# Changing a helical minibinder against a DUF1330 protein

The target is a DUF1330 domain-containing protein from Pseudomonadota: MTAFYIGQHEIDDEAAFADYLKQTRPFIEKHGGRYLTKAGTHEMLEGPRPSRVVVVEFPSKRAIKDWYNDPGYRPLIAKRHAAARSVMIAVEGQ

The starting binder has 66 residues: SEELRELDETLRELKRAMRALRNAGDDSPEYRMALRWLQQLYRDYQRERREAEAKAKKKKGKKKGS

A model of the two together, with the target as the first chain:
Amino acid sequence: MTAFYIGQHEIDDEAAFADYLKQTRPFIEKHGGRYLTKAGTHEMLEGPRPSRVVVVEFPSKRAIKDWYNDPGYRPLIAKRHAAARSVMIAVEGQ
Amino acid sequence: SEELRELDETLRELKRAMRALRNAGDDSPEYRMALRWLQQLYRDYQRERREAEAKAKKKKGKKKGS
């Protein structure tokens, strides 16, 4: 059953976060992820900082977990933490 | 066009993602925020699709000599 990864990011360093996204994409694709969101920044006109959402469809919830636990992805988690504050959700599709 | 087909597929899958969030039954602030973001993305892509369709119709009208 397909699943969706949803990453919600309040961005502190836009250049560093963009680099994180660029480096993360091959790991997501390695595990069968297909992005539903385009590159770009959503700017909050009334909020305190830029925010971005990333939505990726995976073949299963297990595939999301396999991506997140990929040893090659682990160093990128530190880059994300340095660049943004994130809430990351995995949910199974219908 | 290929752009319109890709936008339509993305819109369908975003709807599926929003349904998945609703069906999870979690009223936590994180799930509500995620749903709100997906709704905004859906509206943004709908606008992009309308613009792409209008652009395609404008090109078609120019070929006919308006």

The site lies across the target's β-strands, which present hydrophobic Phe4, Ile6, Val53, Val55, Val87, Ile89 and Val91 alongside polar Gln8 and Glu57. Loops add Arg34, Leu36, Thr37, Lys38 and His42. Two binder helices cover this surface.

Every structure and binding effect described here is computed rather than measured. Each variant is compared with the template, the best design so far.

## Ala34→Lys/Asp44→Asn/Tyr45→Phe

Ala34→Lys/Asp44→Asn/Tyr45→Phe is strongly disfavored by the calculation. In the template's second helix, Ala34 makes a backbone hydrogen bond to target Gln8, Asp44 grazes target His42, and Tyr45 hydrogen-bonds to the target backbone at Leu36 and Lys38. Lysine may crowd the interface, and phenylalanine lacks tyrosine's hydroxyl, but the variant cannot be placed reliably enough to tell.

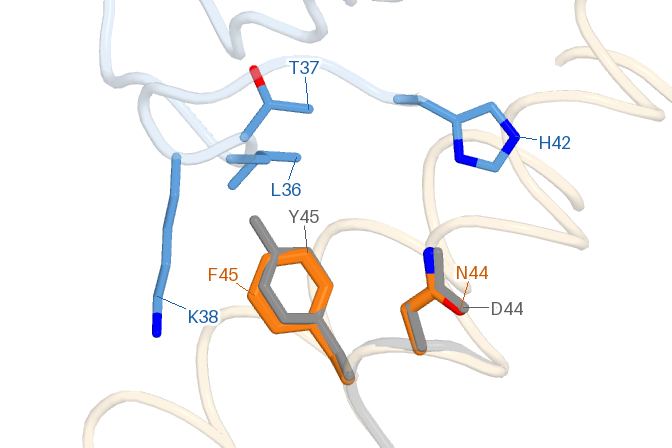
Tyr45→Phe and Asp44→Asn overlaid on the template pose, with old side chains gray, new ones orange, and target Leu36, Thr37, Lys38 and His42 blue. These views use one predicted model apiece and draw its polar contacts as dashes; the discussion ignores those that don't recur across predictions.

## Leu14→Phe/Asp44→Pro

Leu14→Phe/Asp44→Pro is predicted to weaken binding. In the first helix, phenylalanine rests against target Leu36 as leucine did, while position 44 loses its light contact with target His42. Proline lacks the amide hydrogen that a helix needs, making it a plausible cause.

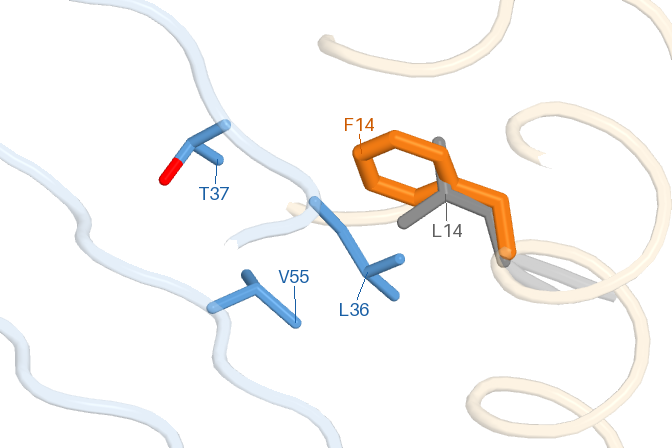
Leu14→Phe beside target Leu36, Thr37 and Val55.

## Arg16→Asn/Glu30→Leu/Leu38→Arg

Arg16→Asn/Glu30→Leu/Leu38→Arg underperforms badly in silico, with no dependable binding geometry. The template's Arg16 forms a salt bridge with target Glu57, its Glu30 touches target Val87, and its Leu38 covers target Ile6 and Val55. Burying arginine's charge against that hydrophobic pair could be especially costly.

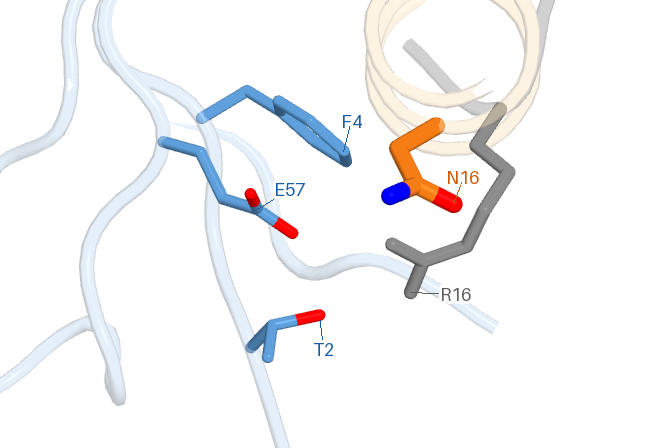
Arg16→Asn overlaid on the template pose, near target Thr2, Phe4 and Glu57.

## Met33→Thr/Trp37→Gln

Met33→Thr/Trp37→Gln is predicted to destabilize the complex severely. Both original second-helix residues contact target Gln8, and the tryptophan also spans target His42, Ser51 and Val53. The variant's placement is uncertain, but two smaller, polar side chains probably cannot cover the same area.

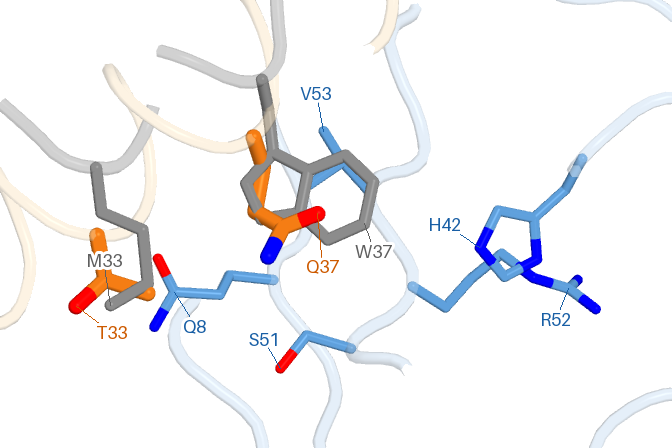
Trp37→Gln and Met33→Thr with target Gln8, His42, Ser51 and Val53.

## Arg16→Gln/Ala20→Ile/Asn23→Gln

The calculation strongly disfavors Arg16→Gln/Ala20→Ile/Asn23→Gln and finds no trustworthy arrangement for it. Along the template's first helix, these positions meet target Glu57, Val91 and Gln94, respectively. Branched isoleucine may not fit where alanine does, although its effect cannot be separated from the other changes.

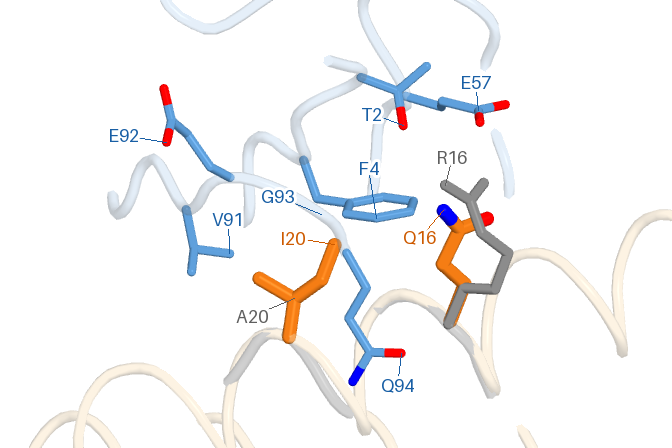
Arg16→Gln and Ala20→Ile overlaid on the template pose, near target Phe4, Glu57, Val91 and Gln94.

## Leu14→Phe/Leu41→Asn

Leu14→Phe/Leu41→Asn is predicted to weaken binding greatly, and its contacts are unresolved. The original leucines lie against target Leu36 and Thr37, respectively. Since Leu14→Phe accompanied a milder loss earlier, suspicion falls on the asparagine, whose amide is costly to remove from water.

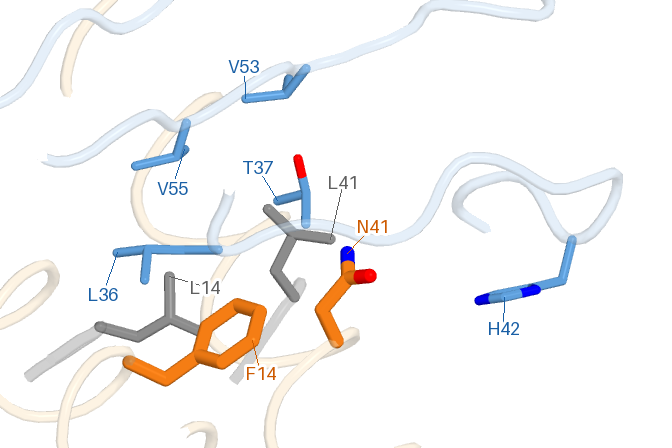
Leu14→Phe and Leu41→Asn with target Leu36, Thr37, His42, Val53 and Val55.

## Glu13→Gly/Arg36→Lys

Glu13→Gly/Arg36→Lys is favored by the calculation and becomes the template. Binder Glu13 lay against target Leu36 and Glu57, bringing two negative charges together. Glycine only brushes target Phe4 and Leu36, so relief of repulsion may outweigh the lost packing.

Binder position 36 has no steady contact before or after, though its contribution is not isolated. The gain comes despite lost hydrogen bonds from binder Arg16 to target Thr2 and from binder Tyr45 to target Leu36.

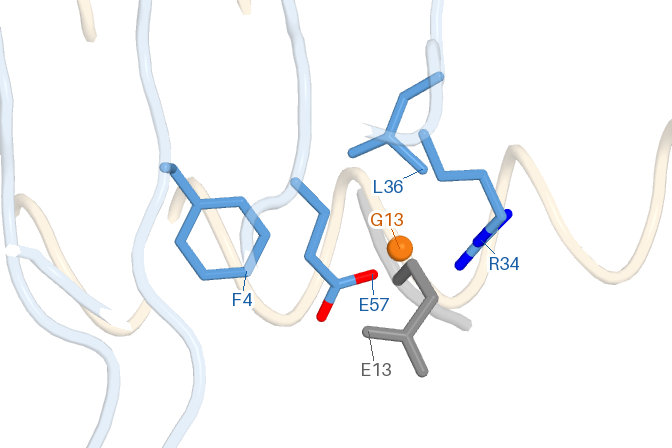
Glu13→Gly with target Phe4, Arg34, Leu36 and Glu57.

## Leu7→Tyr/Arg16→Met

Leu7→Tyr/Arg16→Met leaves predicted binding about the same, and the template stays. Tyrosine packs against and hydrogen-bonds to target Lys38, which leucine hardly reached. Methionine keeps the contact with target Phe4 but loses both the attraction to target Glu57 and the repulsion from target Arg34. These effects may cancel.

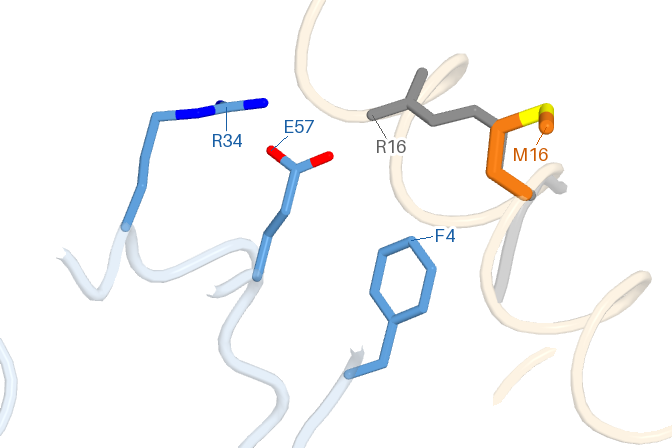
Arg16→Met beside target Phe4, Arg34 and Glu57.

## Arg16→Gln/Leu21→Met

Arg16→Gln/Leu21→Met roughly matches the template in silico and is not kept. Glutamine still meets target Phe4, again suggesting that this template can spare the salt bridge. Methionine adds target Ile89 to leucine's partners, Ile6 and Val91, while binder Leu38 and Gln40 lose contact with target Ile6 and Met44, respectively.

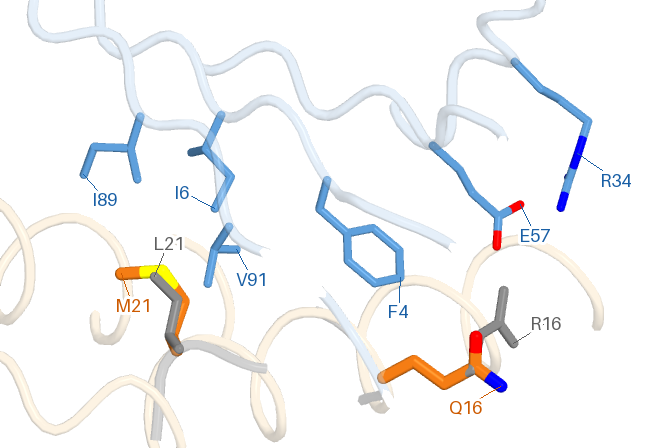
Leu21→Met and Arg16→Gln with target Phe4, Ile6, Glu57, Ile89 and Val91.

## Leu7→Phe/Ala20→Leu/Leu21→Glu

Leu7→Phe/Ala20→Leu/Leu21→Glu is predicted to destabilize the complex greatly, leaving its geometry in doubt. The template's Leu7 is peripheral, but its Ala20 and Leu21 sit on the patch formed by target Phe4, Ile6 and Val91. Extra bulk and a buried carboxylate could each disrupt that fit.

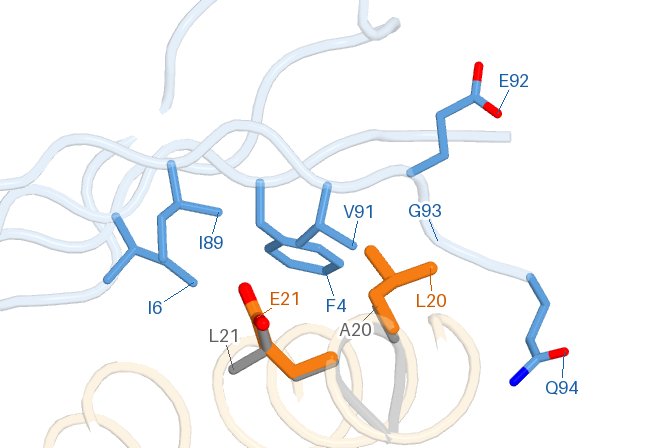
Ala20→Leu and Leu21→Glu overlaid on the template pose, near target Phe4, Ile6, Ile89 and Val91.

## Ala17→Ser/Leu21→Met

Ala17→Ser/Leu21→Met underperforms by a wide margin in silico and has no convincing placement. Methionine was tolerated alongside Arg16→Gln, which points toward the serine. Binder Ala17 rests on target Phe4, where a hydroxyl might be buried without a hydrogen-bond partner.

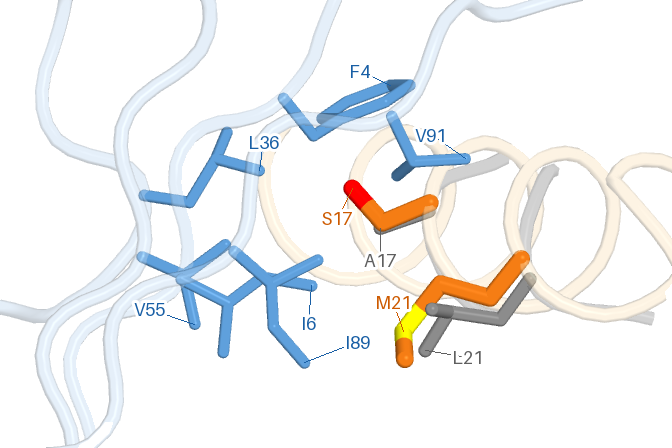
Leu21→Met and Ala17→Ser overlaid on the template pose, near target Phe4, Ile6 and Val91.

## Leu14→Arg/Ala20→Lys/Asn23→Val

Leu14→Arg/Ala20→Lys/Asn23→Val is heavily disfavored by the calculation. The template's Leu14 contacts target Val55, its Ala20 meets target Phe4 and Val91, and its Asn23 skims target Gln94. No reliable model of the new contacts emerges, but two long, charged side chains probably suit this hydrophobic surface poorly.

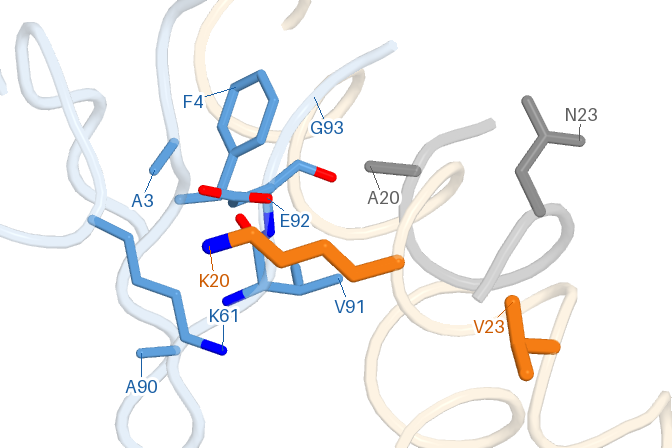
Ala20→Lys and Asn23→Val overlaid on the template pose, near target Phe4, Val91 and Glu92.

## Leu14→Arg/Trp37→Tyr/Tyr45→Phe

Leu14→Arg/Trp37→Tyr/Tyr45→Phe is predicted to weaken binding sharply. The binder shifts, and its position 14 trades target Val55 for packing and a backbone hydrogen bond at target Leu36. Binder Tyr37 keeps target Val53 and gains Thr37 but loses Gln8 and Met44, while binder Phe45 releases target Lys38. Binder Ala20 and Leu38 also lose hydrophobic contacts, and new contacts elsewhere apparently do not compensate.

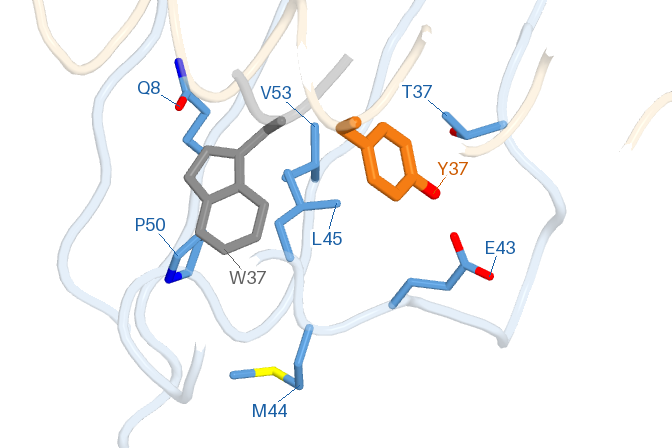
Trp37→Tyr with target Gln8, Thr37, Met44 and Val53.

## Thr10→Ser/Glu30→Ala/Gln40→Arg

Thr10→Ser/Glu30→Ala/Gln40→Arg is predicted to strengthen binding and becomes the template. Serine hydrogen-bonds to the backbone of target Leu36, a residue that threonine only grazed. Position 30 exchanges packing against target Val87 for a backbone hydrogen bond to target Gln8, and position 40 moves from target Met44 to Leu45. Binder Tyr45 also gains target Thr37. The smaller side chains may let the helices settle closer, but no single change can take the credit.

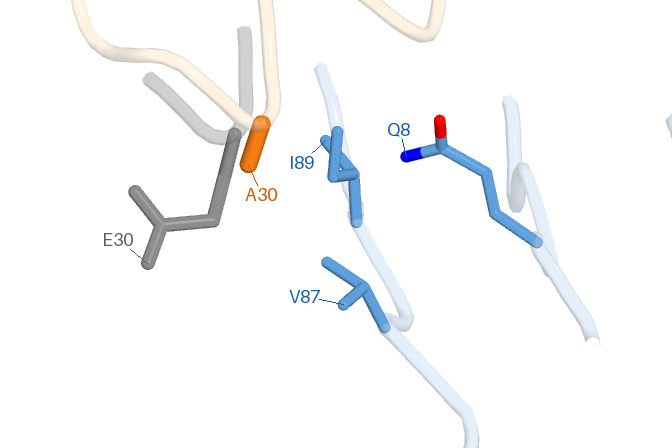
Glu30→Ala beside target Gln8, Val87 and Ile89.

## Ala30→Gln/Leu41→Asp

In silico, Ala30→Gln/Leu41→Asp greatly underperforms the template. Glutamine preserves the backbone hydrogen bond to target Gln8 and regains target Val87. Aspartate stays against target His42 and hydrogen-bonds to it, but loses leucine's contact with target Val53. The new bond probably cannot repay the cost of burying a charge.

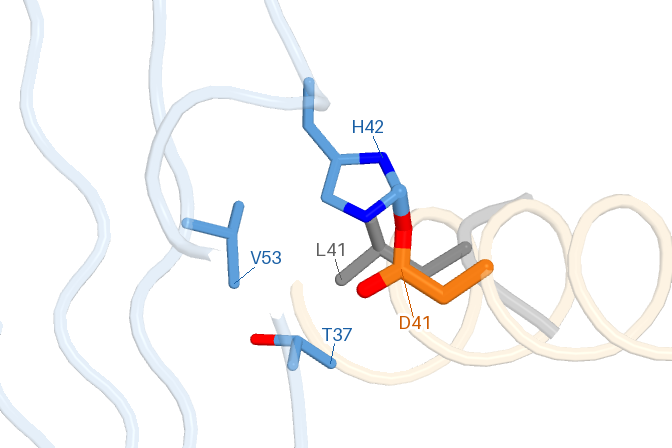
Leu41→Asp with target Thr37, His42 and Val53.

## Ala20→Ser/Leu38→Phe/Arg40→Lys

Ala20→Ser/Leu38→Phe/Arg40→Lys is strongly disfavored by the calculation. Serine keeps target Phe4 but trades Val91 for a hydrogen bond to the backbone of Gln94. Phenylalanine retains target Ile6 and Val55, while lysine loses target Leu45. Binder Arg16 and Tyr31 also lose packing, perhaps because the larger ring displaces the helices, although the contacts do not single out a cause.

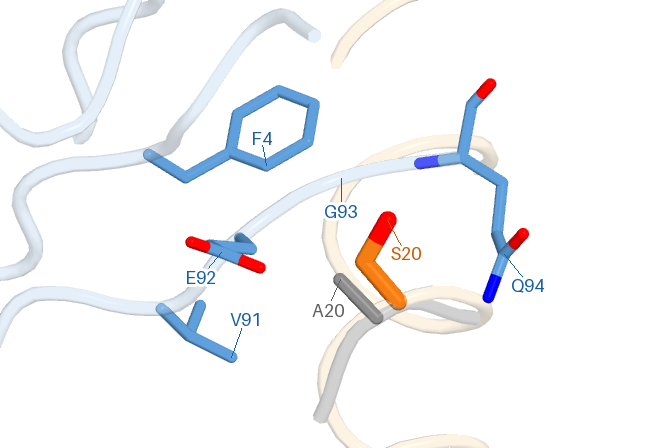
Ala20→Ser with target Phe4, Val91 and Gln94.

## The resulting design and its interface

The best design carries Thr10→Ser/Glu13→Gly/Glu30→Ala/Arg36→Lys/Gln40→Arg: SEELRELDESLRGLKRAMRALRNAGDDSPAYRMALKWLQRLYRDYQRERREAEAKAKKKKGKKKGS

It far outperforms the starting binder in silico. Its interface is confidently predicted and includes a salt bridge from binder Lys36 to target Glu46.

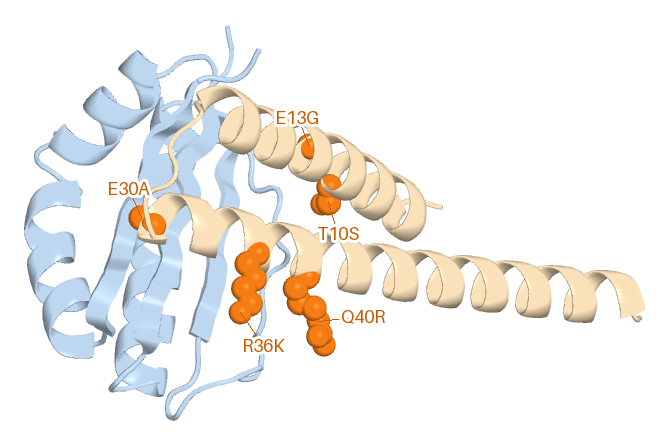
The whole final complex, with the target pale blue, the binder pale orange, and side chains that differ from the start as orange spheres.

The predictions favor a closely fitted hydrophobic face, although the grouped changes make each position's preference an inference. On the binder's first helix, this means small, nonpolar Ala17 and Ala20 against target Phe4, leucine at 14, and leucine or methionine at 21. On the second, it means small Ala34, broad Trp37, and leucines at 38 and 41 over target Ile6, Val53 and Val55.

Around this core, the favored design hydrogen-bonds to the target backbone through Ser10 and Tyr45, and to target Gln8 through its own backbone. Its Arg40 reaches target Leu45, while position 16 appears to accept arginine, methionine or glutamine. The predictions argue against an acid at binder position 13 beside target Glu57, proline within the second helix, extra bulk at the core alanines, and polar or charged replacements in the hydrophobic core, even when they add a hydrogen bond.